Interviewer: The target is the Peptidase C39-like domain-containing protein from Paramecium: MGSFKYTVLILILLSTYGWGYKLRSITAYQNCDIKWGKEQLNNNSSKTICSNGSLLSCLSMILQTSSKPINSRAVNPAVLNKYLMNNNGYKQGDEINFSALSNIGVVFVKTVSDLKQAQDYFNSNHYIVLNLNYGKNYGVLIGFDDSDKSNVAYYINNPIVPSQTKVEAKDISVAIIFKAL

The starting minibinder is: MSLTDKAIEEIRSLPDEEQEELAKIAQAQAKLNDEKGTYLSRAQFRVKIAVIEDIRKRAAAKQ

Folding the sequences together gives this model.
């Protein structure tokens, strides 16, 4: 019916190869999804997945995207929250112990402040969680465009601000690097 | 104006239901590219990002 108005878009989208730019298809969860947002984060009654679950949600997006179920259940923020509570996955309060993830197929590699290193890890089949605005907002990197070296664009899935797709270096405190086994 | 810029303008002008159909195609293609470890040209990358941005802007505008 409207097939001709897709012509340019379809030709670009149907290409199966190119070079230079990686765009990942990463599951996008929202912290405040009604299915899990009101669940208490760890045993802390004042904090919920909605209020403080950005890092939890980012990790659950990585686990789901890399096909790492927990007890044959597809991972979402609620499933991961319960796993961490039951497996020494929380340090104090809502601080996640990344070593708990290795038993379910995701390894913490390192934290870097040099975003060029994050780019290199992203391009070498690692997952990157960006810490935004000094610590309580996080996003999973889905791609970046460094055609302007002085103003690199980073594209993310942000579980607390779902409409935010692009951030810049000034918005990023550190990058946390993970590898799926 | 490049063909890429024209394609991005087309995306932004689509009715919601047509944009949603293109978003499904873009997401399916991105998953195939990721599974095969393939890279995109900058034009392909920019168009696919524009689709994602537009989906999110329309979702935010609805509430």
């Amino acid at each position: 019916m409207g097939s001709f108005k897709y012509t340019v878009l379809i030709l670009i989208l149907l290409s199966t190869y190119g070079w230079g730019y990686k765009l990942r298809s990463i599951t996008a969860y929202q912290n405040c999804d009604i299915k899990w947002g009101k669940e208490q984060l760890n045993n802390n009654s004042s904090k919920t997945i909605c209020s403080n679950g950005s890092l939890l949600s980012c990790l659950s997006m990585i686990l789901q995207t890399s096909s790492k179920p927990i007890n044959s259940r597809a991972v979402n923020p609620a499933v991961l929250n319960k796993y961490l509570m039951n497996n020494n996955g929380y340090k104090q309060g809502d601080e996640i112990n990344f070593s708990a993830l290795s038993n379910i197929g995701v390894v913490f590699v390192k934290t870097v402040s040099d975003l060029k290193q994050a780019q290199d890890y992203f391009n070498s089949n690692h997952y990157i969680v960006l810490n935004l605005n000094y610590g309580k907002n996080y996003g999973v990197l889905i791609g970046f465009d460094d055609s302007d070296k002085s103003n690199v664009a980073y594209y993310i899935n942000n579980p607390i601000v779902p409409s935010q797709t692009k951030v810049e270096a000034k918005d990023i405190s550190v990058a946390i690097i993970f590898k799926a086994l | 104006m490049s063909l890429t810029d024209k394609a991005i303008e087309e995306i932004r002008s689509l009715p919601d239901e047509e944009q949603e159909e293109l978003a499904k195609i873009a997401q399916a293609q991105a998953k195939l590219n990721d599974e095969k470890g393939t890279y995109l040209s900058r034009a392909q990358f920019r168009v696919k990002i524009a689709v994602i941005e537009d989906i999110r802007k329309r979702a935010a505008a609805k509430q």

Designer: Every structure and binding effect here is a computer prediction, not a measurement.

Interviewer: What happens when the binder's Gln19 goes to Leu?

Designer: The modelled interaction gets stronger, and this variant becomes the current lead. Neither side chain at this helix 2 position keeps a steady contact with the target, and the binder's Glu18 actually loses its packing and salt bridge with target Lys5. The contacts don't explain the gain, though leucine may help by favoring a helix.

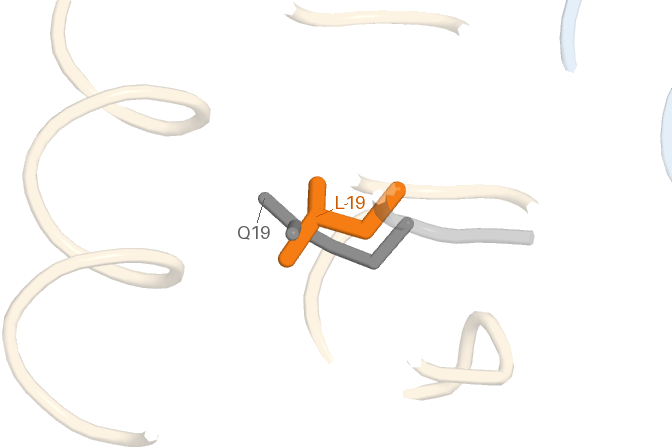
Gln19 to Leu, with the old side chain gray and the new one orange; target residues, blue in these close-ups, are too distant to appear here. Dashes in these pictures mark polar contacts in a single prediction; the text goes by what most predictions agree on, which may be fewer bonds.

Interviewer: How about Tyr39 to Pro together with Gln44 to Arg?

Designer: That is a large predicted loss, so the current lead stays. Tyr39, in the binder's loop, packs against target Gly20, Tyr21 and Lys22 and hydrogen-bonds to the Asn123 backbone, while proline holds no steady contact. In helix 3, Gln44 only grazes target residues 13 to 15, and arginine rests against Leu14. The pose shifts, and the binder's Asp34 loses its salt bridge to target Arg24. Proline's rigid backbone may distort the loop, but either substitution could be responsible.

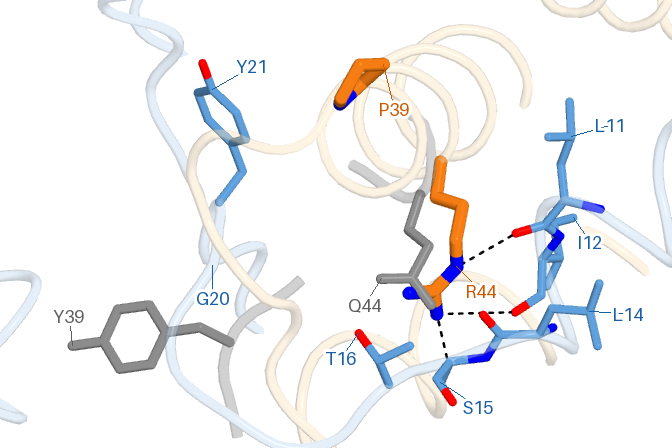
Tyr39 to Pro and Gln44 to Arg, with target residues including Leu14, Ser15, Gly20 and Tyr21.

Interviewer: And reversing a charge, with Glu18 to Arg?

Designer: It scores level with the current lead and is not kept. Neither residue engages the target steadily from this spot in helix 2. Elsewhere, the binder's Lys6 meets target Tyr6, and its Glu10 hydrogen-bonds to the backbone of target Tyr6 and Thr7, without net benefit.

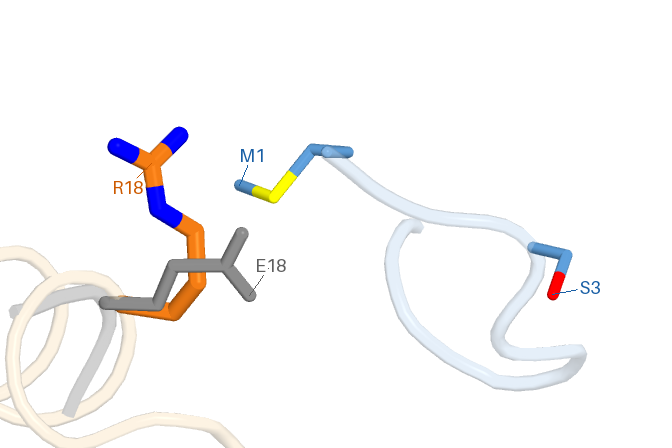
Glu18 to Arg, with target Met1 and Ser3.

Interviewer: What does Asp34 to Gly do?

Designer: The prediction hardly moves, and Asp34 stays. This helix 2 aspartate forms a salt bridge with target Arg24 and a hydrogen bond to the Ser25 backbone, and glycine gives up both. The pose shifts, however: the binder's Thr38 pairs its backbone with that of target Leu23, and its Arg42 packs against target Asp145. Those contacts may compensate.

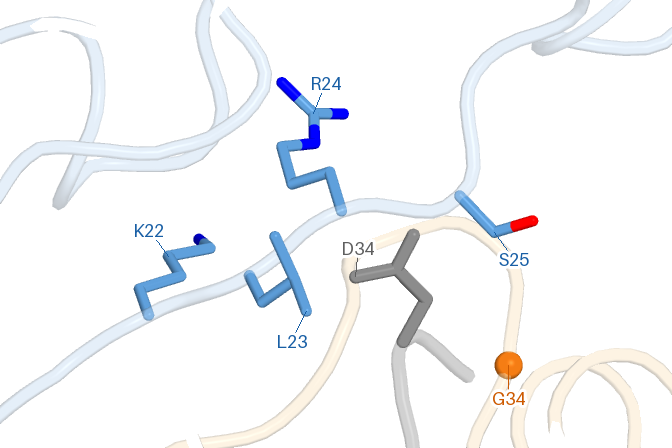
Asp34 to Gly, with target Lys22, Leu23, Arg24 and Ser25.

Interviewer: What about Ser41 to Thr, in the loop?

Designer: There is no real predicted change, so serine remains. Both small hydroxyl side chains only brush target Gly18, Trp19 and Tyr21, so the extra methyl group seems to find little to do. The salt bridge between binder Glu18 and target Lys5 returns, to no evident advantage.

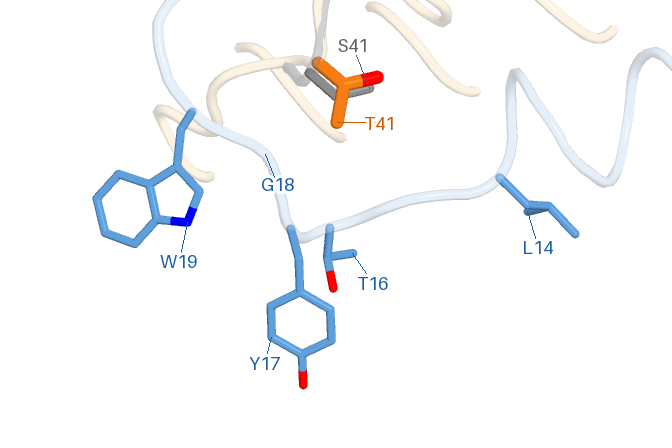
Ser41 to Thr, with target residues including Tyr17, Gly18 and Trp19.

Interviewer: Suppose Gly37 goes to Asn and Asp54 to Asn.

Designer: The modelled interaction is about as strong as before, and neither is carried forward. Asn37 gives the loop a hydrogen bond to target Lys22, where glycine has no steady contact. Position 54, in helix 3, stays clear of the target either way. An exposed hydrogen bond may add little because water competes for it.

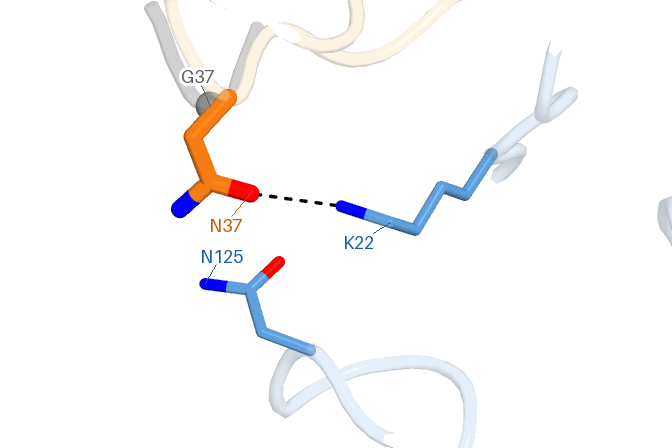
Gly37 to Asn, with target Lys22 and Asn125.

Interviewer: How does Lys48 to Asn fare?

Designer: It scores above the current lead and takes its place. Both residues pack against target Leu23 from helix 3, and the binder's Phe45 loses contact with target Lys22, so no added contact accounts for the gain. My inference is that a shorter, neutral side chain sits more comfortably beside leucine than a charged one does.

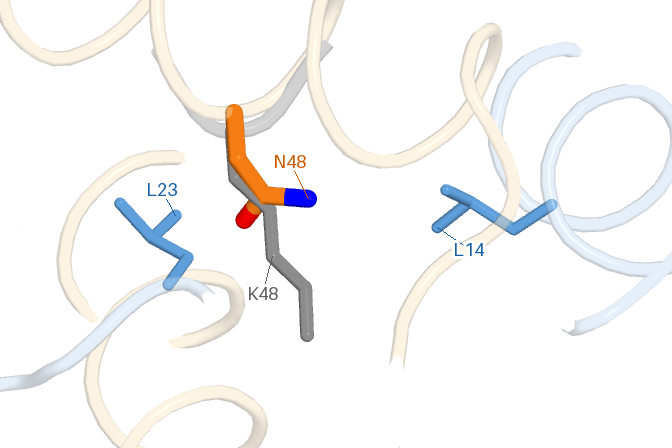
Lys48 to Asn, with target Leu14 and Leu23.

Interviewer: And Ser41 to Asp with Glu53 to Thr?

Designer: The predicted result is a draw, so both are dropped. Asp41 skims the target around Tyr21, much as serine does, and Thr53 in helix 3 keeps glutamate's packing against target Thr165. The binder's Gln27 and Ala30 settle against target Ser25, with Ala30 also reaching Leu23, but its Arg56 loses a hydrogen bond to Thr165. These changes may offset each other.

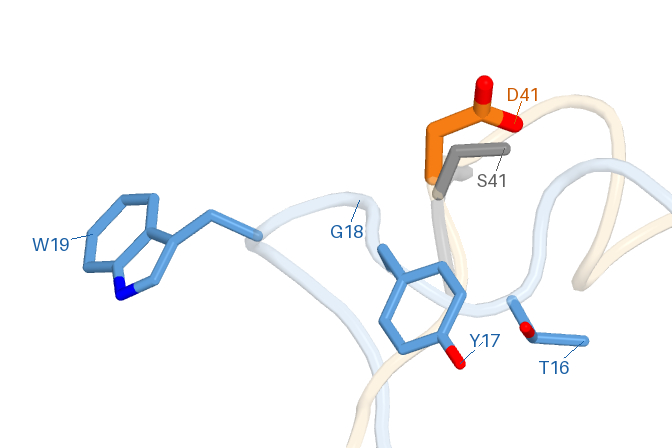
Ser41 to Asp, with target Thr16, Tyr17, Gly18 and Trp19.

Interviewer: What comes of Glu10 to Arg, in helix 1?

Designer: It scores about the same, and Glu10 stays. Glutamate has no steady partner here, whereas arginine's long side chain lies against target Phe4. Meanwhile the binder's Tyr39 loses its packing with target Trp19, so one aromatic partner is traded for another.

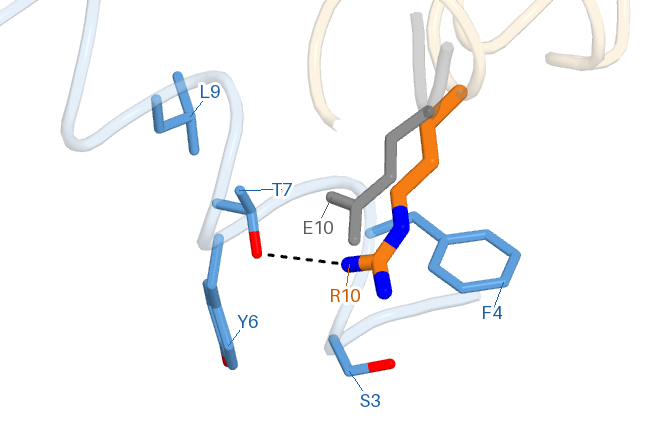
Glu10 to Arg, with target residues including Phe4, Tyr6 and Thr7.

Interviewer: What about Ala30 to Arg plus Tyr39 to Glu?

Designer: This brings a predicted gain, and the pair joins the current lead. In helix 2, Ala30 scarcely reaches target Leu23 and Ser25, while arginine packs against Leu23. In the loop, Tyr39 lies along target Trp19 through Lys22; glutamate keeps the Trp19 contact and hydrogen-bonds to the Gly20 backbone. The binder's Asp34 also gains a hydrogen bond to the target's Ser25 backbone. Better packing and polar anchoring may both help, but this variant cannot separate the substitutions.

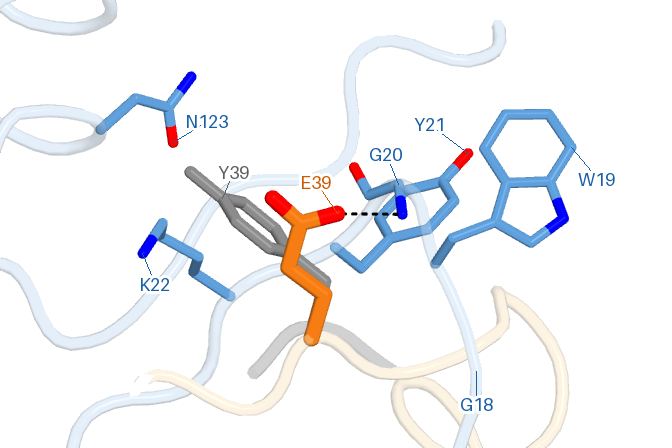
Tyr39 to Glu, with target residues including Trp19, Gly20, Tyr21 and Lys22.

Interviewer: How about Glu10 to Trp with Leu22 to Met?

Designer: Predicted binding is essentially unchanged, and the current lead stands. Glu10 now rests against target Lys5, whereas tryptophan covers Tyr6, Thr7 and Ile10. In helix 2, methionine swaps Leu22's contacts with target Leu9 and Leu13 for Ile10. The binder's Glu18 hydrogen-bonds to the target's Met1 backbone, and its Val47 loses target Ile12. Hydrophobic contact seems rearranged more than improved.

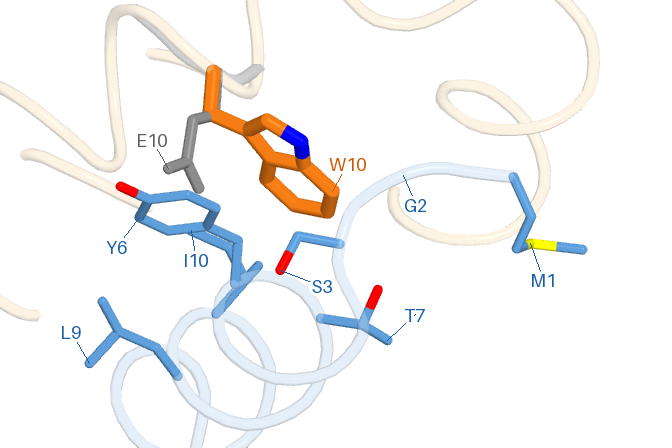
Glu10 to Trp, with target residues including Tyr6, Thr7 and Ile10.

Interviewer: And Ala7 to Ile?

Designer: It scores neither clearly above nor below the current lead, so alanine stays. Isoleucine in helix 1 packs against target Leu9, which alanine only grazes, but the binder's Val47 again loses target Ile12. One hydrophobic contact may simply replace another.

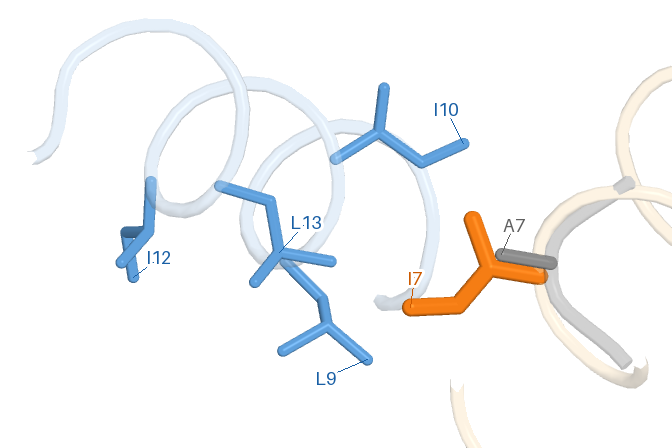
Ala7 to Ile, with target Leu9, Ile10, Ile12 and Leu13.

Interviewer: What happens with Arg30 to Leu?

Designer: The modelled interaction gets much weaker, and the substitution is discarded. Arginine packs against target Leu23, but with leucine the complex has no reliable predicted arrangement, leaving no contacts to explain the loss.

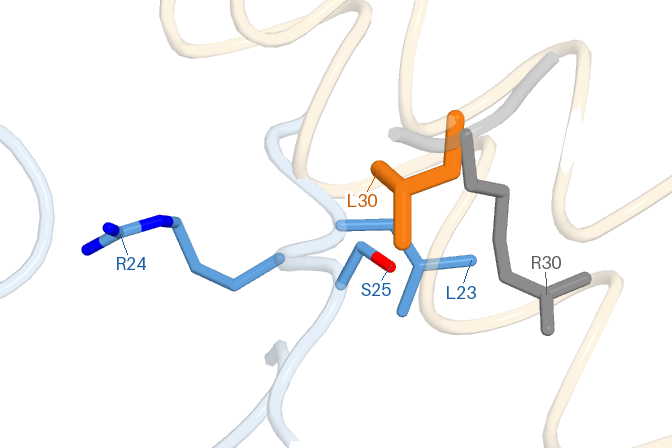
Arg30 to Leu, laid onto the earlier design's pose, with target Leu23, Arg24 and Ser25.

Interviewer: And Arg30 to Val?

Designer: That scores on a par with the current lead, which keeps its arginine. Valine retains the packing against target Leu23 and adds Ser25, which the binder's Lys31 also reaches. So position 30 apparently needs no positive charge and can accept a hydrophobic residue. Leucine's trouble may lie in its particular shape, though that is a guess.

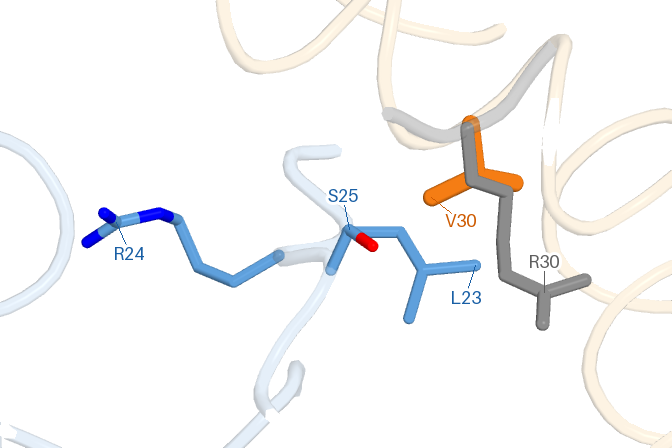
Arg30 to Val, with target Leu23, Arg24 and Ser25.

Interviewer: What about Glu10 to Lys together with Ser41 to Glu?

Designer: The predicted loss is large, and neither is kept. Beforehand, Glu10 packs against target Lys5 and Ser41 brushes target Gly18, Trp19 and Tyr21; afterwards, no dependable pose emerges. Lys10 might repel target Lys5, or Glu41 might repel the binder's own Glu39. Yet Arg10 and Asp41 are each tolerated in earlier variants, before Glu39 is present, so the cause remains open.

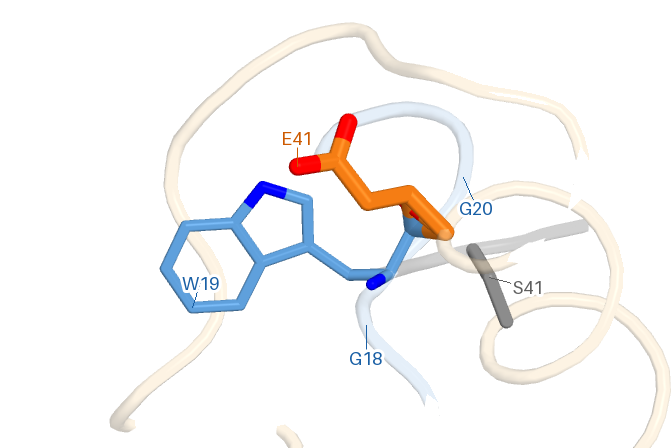
Ser41 to Glu, with target Gly18, Trp19 and Gly20.

Interviewer: Which design is best overall?

Designer: The one carrying Gln19 to Leu, Ala30 to Arg, Tyr39 to Glu and Lys48 to Asn. It scores far above the start, with a confidently predicted interface: MSLTDKAIEEIRSLPDEELEELAKIAQAQRKLNDEKGTELSRAQFRVNIAVIEDIRKRAAAKQ

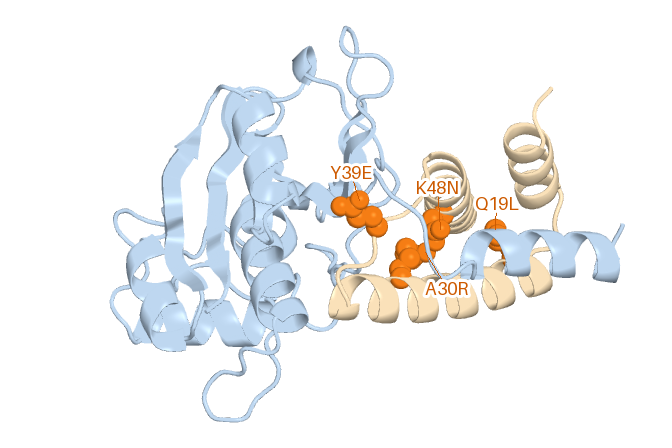
The whole final complex, with the target pale blue, the binder pale orange and the side chains that differ from the start as orange spheres.

Interviewer: So what does this target want from a binder?

Designer: The predictions favor hydrophobic side chains along the target's helix from Leu9 to Leu14, supplied by the binder's Ile11, Leu22, Ile25, Ala26, Val47 and Val51. The binder's Leu40 and Phe45 cover target Tyr21 and Leu23, while Phe45 and Ile49 meet target Tyr155. Polar anchors surround them: binder Arg42 pairs with target Asp145, Gln44 with Ser15, and Arg56 with Asn157 and Thr165. Most of these positions are never varied, so their importance is inferred from contacts.

Beside target Leu23, the predictions prefer neutral Asn to Lys at binder position 48, and accept Arg or Val at 30. Glu39, introduced alongside Arg30, suits the target's Trp19 and Gly20, and Leu19 helps without a steady contact. The salt bridge from binder Asp34 to target Arg24 appears dispensable, and extra bulk in helix 1 brings no predicted benefit. The predictions argue against Leu30, against Pro39 combined with Arg44, and against Lys10 combined with Glu41.